Side-chain swaps in a minibinder against a metal-sensitive transcriptional regulator

The target is a metal-sensitive transcriptional regulator from Bacillota.

Target sequence: MSEDLFELDNIVPELMRRLKRIEGQARGIQGMLEAGRGCEEIVTQVAALRAAVQQVGVAMVGCLLENSLRRSLETGADTSEAVTKAKKLLSKL

Starting binder sequence: SEEQREARETLERVLDIDGLDDASKRRLRLAMKAIENPEESGFSPKQIEIYKKHVGAVAMAIVDFEKDEELKEEVEERLLRFLE

Modelled complex:
Amino acid sequence: MSEDLFELDNIVPELMRRLKRIEGQARGIQGMLEAGRGCEEIVTQVAALRAAVQQVGVAMVGCLLENSLRRSLETGADTSEAVTKAKKLLSKL
Amino acid sequence: SEEQREARETLERVLDIDGLDDASKRRLRLAMKAIENPEESGFSPKQIEIYKKHVGAVAMAIVDFEKDEELKEEVEERLLRFLE
């Protein structure tokens, strides 16, 4: 039970799956362009792609905060720097 | 307790927002359970305080990112207050 709180390796397979889905979405948009699909339909898919990329960013910021948590539990290190960095990174998305 | 239930419900509303991976959500739920029942958790009081800070930081980061002011107020009123 407690070991599960610190197994950060599980995030990589999920993020790889999300990135593969993002690749597919991009290829799908290429196909829509080649087929001459309508602009509204394409913009809808572009918006979905942007949202998917943003979600990867959020997951990585979560990973940053969890790494800081682990170090704090192991060493007593302060987490304030990591929290500040996380907020700054999220503002770029 | 009522405060505990409200805090847990608020955390779940934050976790329903897309972004975090499933493993991170599961770990946050486990951290919340430890905070709710420190004696059963096996963690020291210092470790419980560290978990409180972590849960609060993640919840605030997510609601700030989503710009959901109503949920942000709920997080501040129900979740962060409980974590104090």
């Amino acid at each position: 039970m407690s070991e599960d709180l610190f197994e950060l390796d599980n995030i990589v397979p999920e993020l790889m799956r999300r990135l593969k889905r993002i690749e597919g979405q991009a290829r799908g948009i290429q196909g829509m362009l080649e087929a001459g699909r309508g602009c509204e339909e394409i913009v809808t898919q572009v918006a979905a792609l942007r949202a998917a990329v943003q979600q990867v960013g959020v997951a990585m910021v979560g990973c940053l905060l969890e790494n800081s948590l682990r170090r704090s539990l192991e060493t007593g290190a302060d987490t304030s720097e990591a929290v500040t960095k996380a907020k700054k990174l999220l503002s770029k998305l | 307790s009522e405060e505990q239930r409200e805090a847990r419900e608020t955390l779940e509303r934050v976790l329903d927002i897309d972004g975090l991976d499933d493993a991170s959500k599961r770990r946050l739920r486990l951290a919340m359970k430890a905070i709710e029942n420190p004696e059963e958790s096996g963690f020291s009081p210092k470790q419980i305080e560290i978990y409180k800070k972590h849960v609060g930081a993640v919840a605030m980061a997510i609601v700030d990112f989503e710009k959901d002011e109503e949920l942000k107020e709920e997080v501040e009123e129900r979740l962060l207050r409980f974590l104090e």

All structures and binding effects described here are predicted by computation, and none has been measured.

What does Ala61Gly do in the binder's third helix? The starting design has no reliable docked position, so the partners of Ala61 are unknown.

Prediction: The swap is deleterious, and the variant also lacks a dependable pose. Glycine's flexibility may weaken the helix. The starting design remains the baseline.

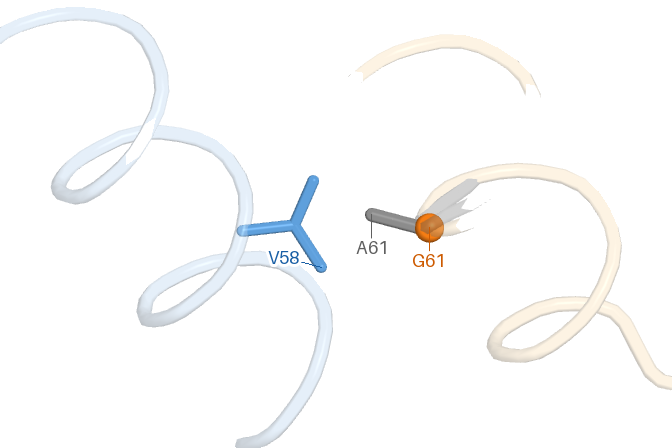
Ala61Gly near target Val58, with the old binder laid onto the new pose, the old side chain in gray, the new one in orange and target residues in blue. In every panel, a dashed line is a polar contact in that particular model; some don't hold up in repeat predictions, and the text doesn't count them.

How does Gln47Phe fare, earlier in the same helix? Binder Gln47 likewise has no contacts that can be assigned.

Prediction: This variant is expected to be deleterious and is set aside. Its placement stays uncertain, so contacts cannot explain the result.

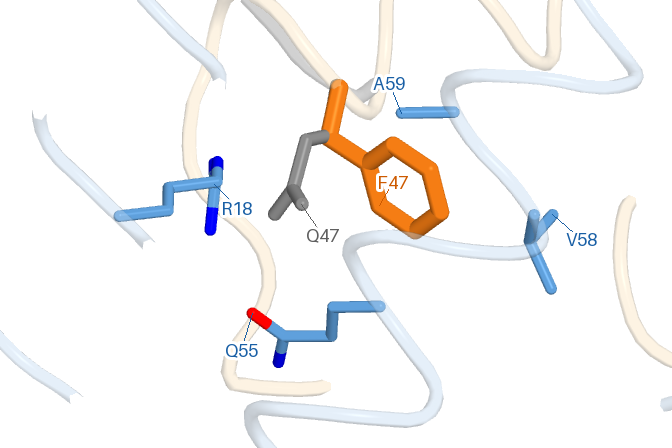
Gln47Phe with target Arg18, Gln55, Val58 and Ala59, the old binder laid onto the new pose.

What follows from Asp21Ser, in the loop before the binder's second helix? The partners of Asp21 are also unknown.

Prediction: The swap is beneficial and enters the baseline. The binder now adopts a well-defined pose, with Ser21 against target Ile11. A small, uncharged residue probably suits this spot between a hydrophobic side chain and the target's acidic Glu14.

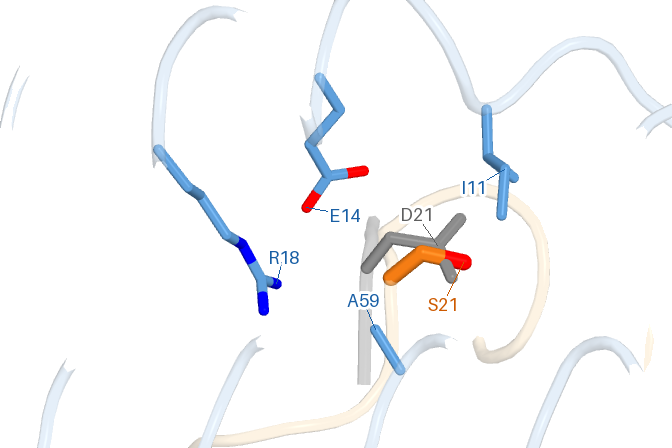
Asp21Ser with target Ile11, Glu14, Arg18 and Ala59.

What if that loop takes Gly19Ile and Ser21Leu together? Binder Gly19 makes a backbone hydrogen bond to target Arg18, and Ser21 rests on target Ile11.

Prediction: The pair is strongly deleterious, and no trustworthy pose remains. Two bulky side chains may crowd the loop, though this variant cannot separate their effects.

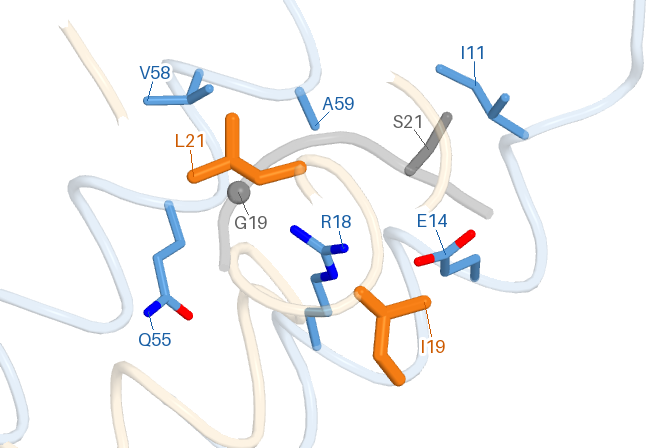
Gly19Ile and Ser21Leu laid onto the earlier design's pose, with target Ile11, Glu14, Arg18, Gln55, Val58 and Ala59.

How does the single swap Gly19Ser compare with the baseline, where the glycine backbone bonds to target Arg18?

Prediction: A deleterious effect is expected, and the docking becomes uncertain. The loop may need a backbone shape that glycine adopts more easily than other residues.

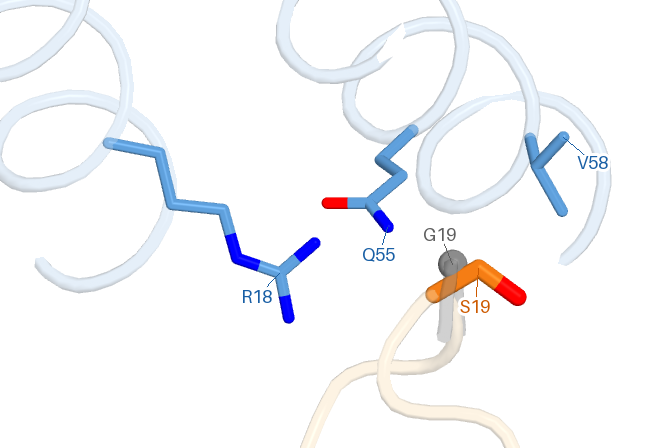
Gly19Ser with target Arg18, Gln55 and Val58.

What does His54Phe do in the third helix? Binder His54 lies against target Leu65, Glu66 and Leu69.

Prediction: The swap is deleterious. Phenylalanine touches the same residues, but binder Asp22 loses its packing on target Glu14, and binder Arg26 loses its salt bridge to target Asp9. The larger, nonpolar ring may nudge the binder enough to loosen distant contacts.

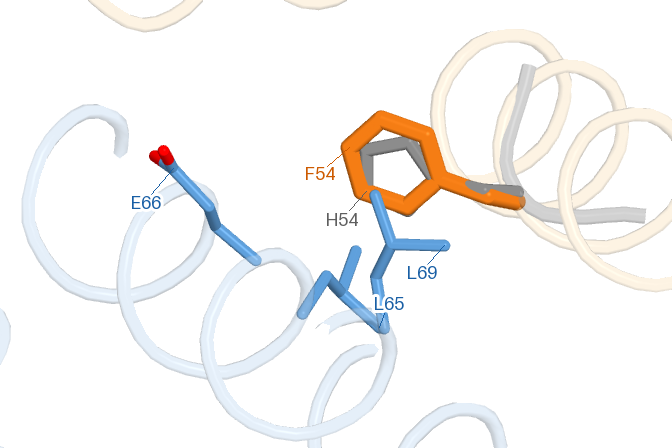
His54Phe with target Leu65, Glu66 and Leu69.

Back in the binder's loop, what comes of Ser21His, where serine sits against target Ile11?

Prediction: Histidine is computed to be deleterious. It reaches target Ile11 and Glu14, but the pose shifts. Binder Arg27 gains contact with target Leu69, while binder Leu20 and Asp22 lose their backbone hydrogen bonds to target Arg18 and Glu14, respectively. Those losses seem to outweigh the relief of separating the like charges of Asp22 and Glu14.

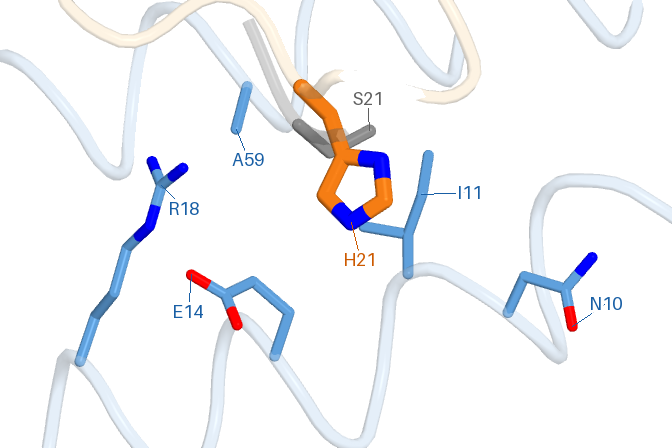
Ser21His with target Asn10, Ile11, Glu14, Arg18 and Ala59.

What is the effect of Arg27Tyr in the second helix? Binder Arg27 forms salt bridges with target Asp9 and Glu66 and also leans on the latter.

Prediction: The effect is strongly deleterious, and the binder can no longer be placed reliably. A likely reason is that neutral tyrosine cannot replace a positive charge between two acidic groups.

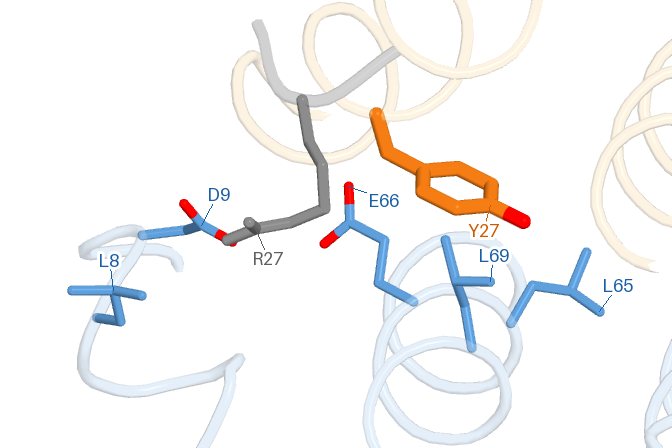
Arg27Tyr with target Leu8, Asp9, Leu65, Glu66 and Leu69.

How does Asp18Ser fare? Binder Asp18, in the loop before the second helix, touches target Gln55.

Prediction: The swap is beneficial and is carried forward. Ser18 has no consistent target contact, while binder Arg27 now meets target Phe6. Shedding a negative charge may help the loop settle, but the contacts give no clear explanation.

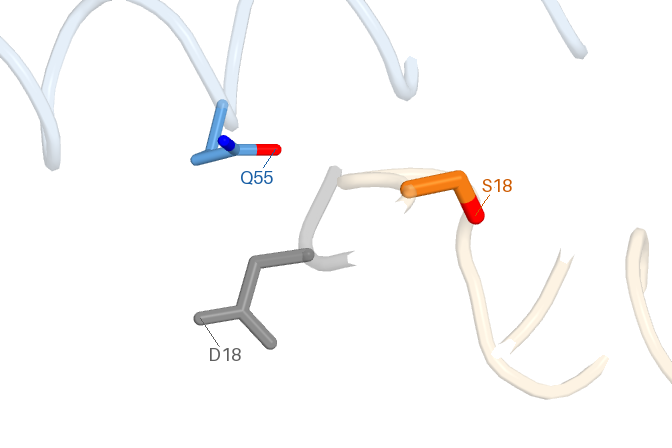
Asp18Ser with target Gln55.

What happens with Gln47Asn? In the current baseline, binder Gln47 lies against target Leu73.

Prediction: The change is neutral, so glutamine stays. Asparagine still reaches target Leu73, which suggests that either amide length can serve.

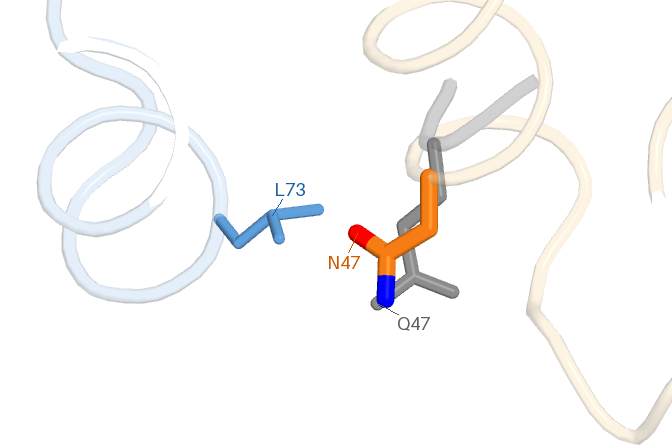
Gln47Asn with target Leu73.

What about Lys46His next door, where the binder's lysine only grazes target Gly76?

Prediction: This variant is also neutral and is not kept. Histidine brushes the same glycine, so the position probably contributes little to the interface.

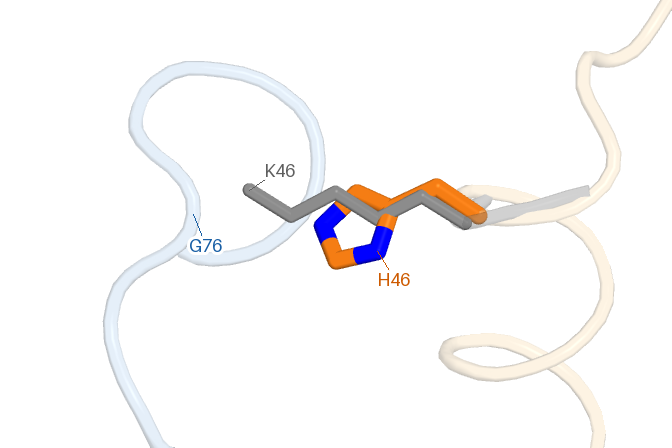
Lys46His with target Gly76.

How does the binder respond to His54Val, which replaces the ring resting on target Leu65, Glu66 and Leu69?

Prediction: Valine is modelled as strongly deleterious. It contacts target Phe6 instead, and the binder's second helix gains contacts with target Leu5 and Phe6. Meanwhile binder Gln47, Ile50 and Tyr51 lose their packing on target Leu73, Ser72 and Leu69, respectively. The short, branched side chain seems unable to keep the third helix seated.

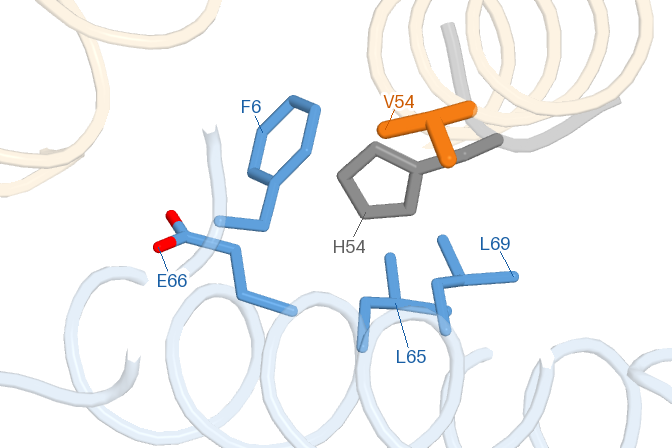
His54Val with target Phe6, Leu65, Glu66 and Leu69.

What does Gly19Asp do at the binder's backbone hydrogen bond to target Arg18?

Prediction: It is strongly deleterious. Aspartate touches target Gln55 and Val58, but the backbone bonds from binder positions 19 and 20 to target Arg18 both disappear. Every variant replacing this glycine fares worse, suggesting that loop shape matters more than offering the arginine an opposite charge.

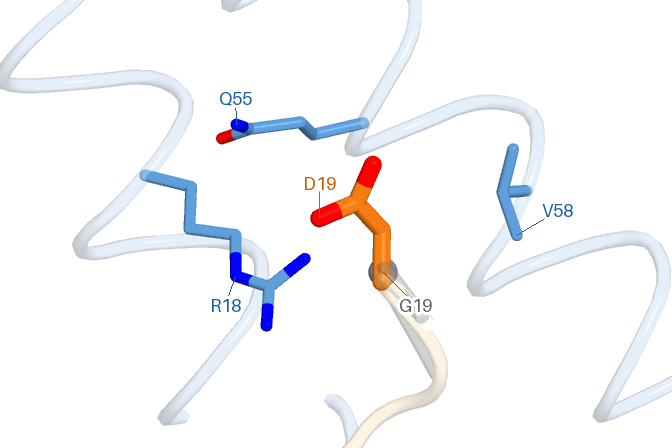
Gly19Asp with target Arg18, Gln55 and Val58.

How does Arg27Tyr fare on the baseline that carries Ser18? Here binder Arg27 lies against target Phe6.

Prediction: The swap is deleterious in this setting too. Tyrosine meets target Leu5 and Leu69, and binder Leu30 also reaches target Leu5. The added hydrophobic contact apparently does not make up for losing a flexible, positive side chain near acidic target residues.

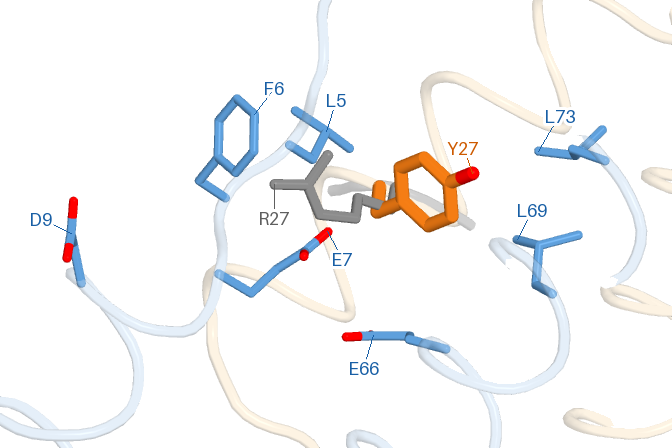
Arg27Tyr with target Leu5, Phe6, Glu7, Asp9, Glu66, Leu69 and Leu73.

And what of Arg27Ala, which trims the same binder side chain on target Phe6 to a methyl group?

Prediction: Alanine is deleterious, making only a glancing contact with target Glu66. Since both a large and a small replacement fall short, arginine's reach and charge probably matter.

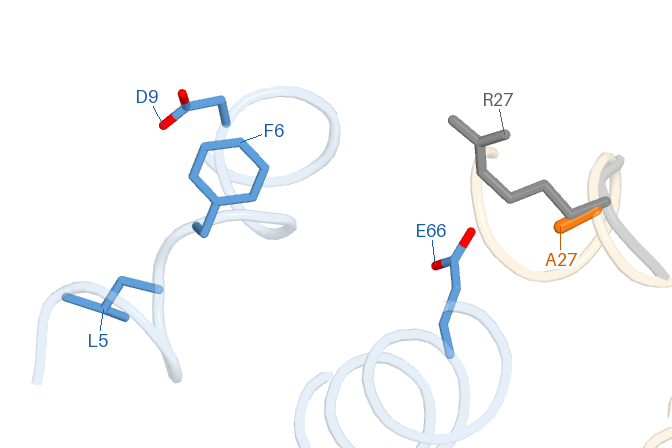
Arg27Ala with target Leu5, Phe6, Asp9 and Glu66.

What results from Tyr51Leu in the third helix? Binder Tyr51 sits against target Leu69 and Leu73.

Prediction: A beneficial effect is expected, and this variant becomes the baseline. Leucine keeps both contacts, binder Arg27 gains packing on target Leu5 and Glu66, and binder Leu30 gains it on target Leu5. A smaller aliphatic side chain may fit this leucine-rich surface better and let the second helix approach.

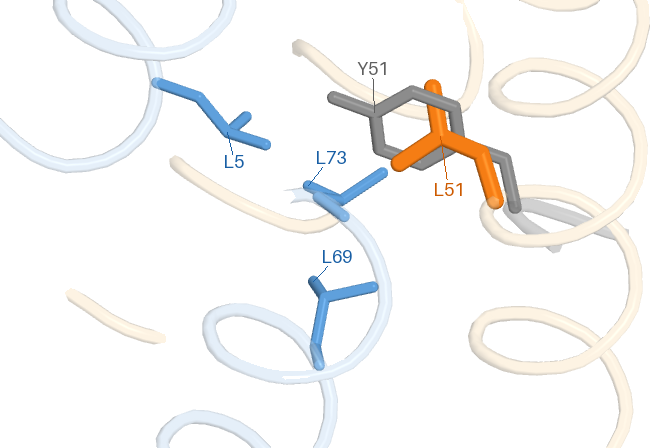
Tyr51Leu with target Leu5, Leu69 and Leu73.

What does Phe43Glu do in the loop before the third helix? Binder Phe43 contacts target Ser2 and Leu5.

Prediction: The swap is deleterious. Glutamate finds no lasting partner, binder Arg27 leaves target Leu5, and binder Gln47 loses a hydrogen bond to the backbone of target Leu73. The ring likely helps hold the target's N-terminal segment in a way a charged group cannot.

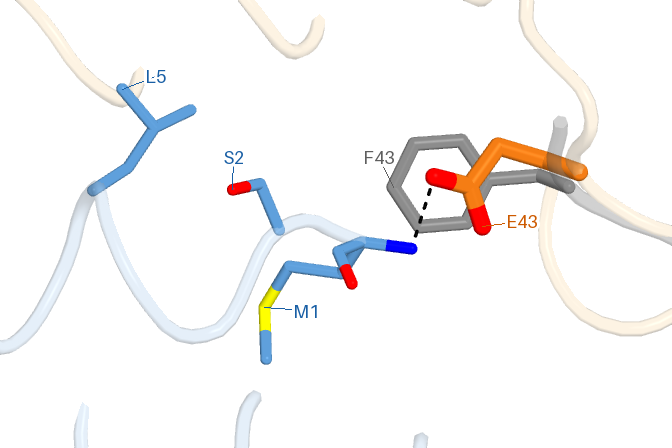
Phe43Glu with target Met1, Ser2 and Leu5.

How do Ala23Gly and Ala61Leu fare together? Binder Ala23, in the second helix, rests on target Asp9, while binder Ala61 just reaches target Leu90.

Prediction: The pair is beneficial, and both swaps are kept. Gly23 lightly brushes target Asp9, Glu14 and Glu66, and Leu61 settles against target Lys87 and Leu90, although binder His54 loses contact with target Glu66. Fuller hydrophobic packing by leucine is a plausible reason, but neither swap is tested alone.

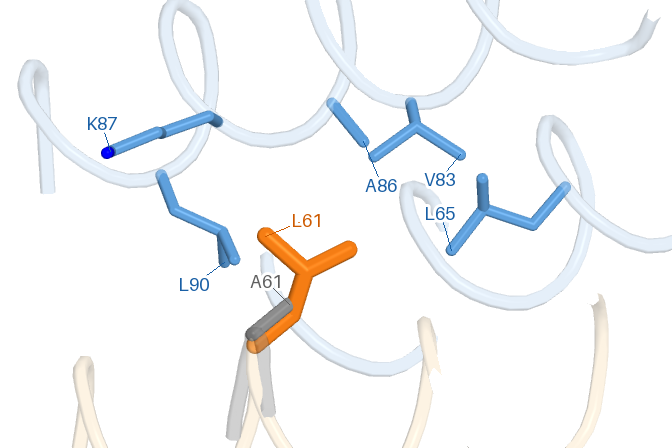
Ala61Leu with target Leu65, Val83, Ala86, Lys87 and Leu90.

This last variant is the best overall, carrying Asp18Ser, Asp21Ser, Ala23Gly, Tyr51Leu and Ala61Leu. It is predicted to be far better than the starting design, and its interface is modelled with confidence.

Final binder sequence: SEEQREARETLERVLDISGLSDGSKRRLRLAMKAIENPEESGFSPKQIEILKKHVGAVAMLIVDFEKDEELKEEVEERLLRFLE

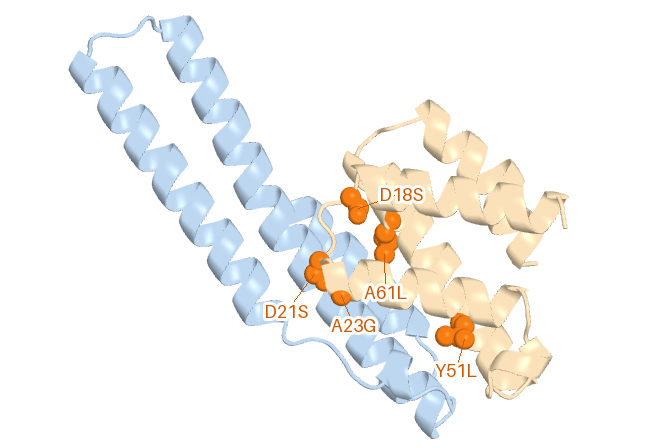
The whole final complex, with the target in pale blue, the binder in pale orange and side chains that differ from the start as orange spheres.

The predictions favor a binder loop with small, uncharged residues at positions 18, 19 and 21. Binder Gly19 and Leu20 offer backbone hydrogen bonds to target Arg18, and binder Ser21 fits against target Ile11. In the second helix, the favored design meets acidic residues with positive charge: binder Arg26 pairs with target Asp9, and binder Arg27 with target Asp9 and Glu66.

Much of the remaining modelled interface is hydrophobic. The predictions favor binder Phe43 on target Leu5, binder Leu51 on target Leu5, Leu69 and Leu73, and binder His54 on target Leu65 and Leu69. Binder Leu61, supported only in combination with Gly23, and the untested Phe65 extend the packing around target Leu90. Binder positions 46 and 47 tolerate histidine and asparagine, respectively. The binder changes predicted to be worth avoiding are replacing Gly19 or Arg27, bulk or negative charge at 21, glutamate at 43, phenylalanine at 47, phenylalanine or valine at 54, and glycine at 61.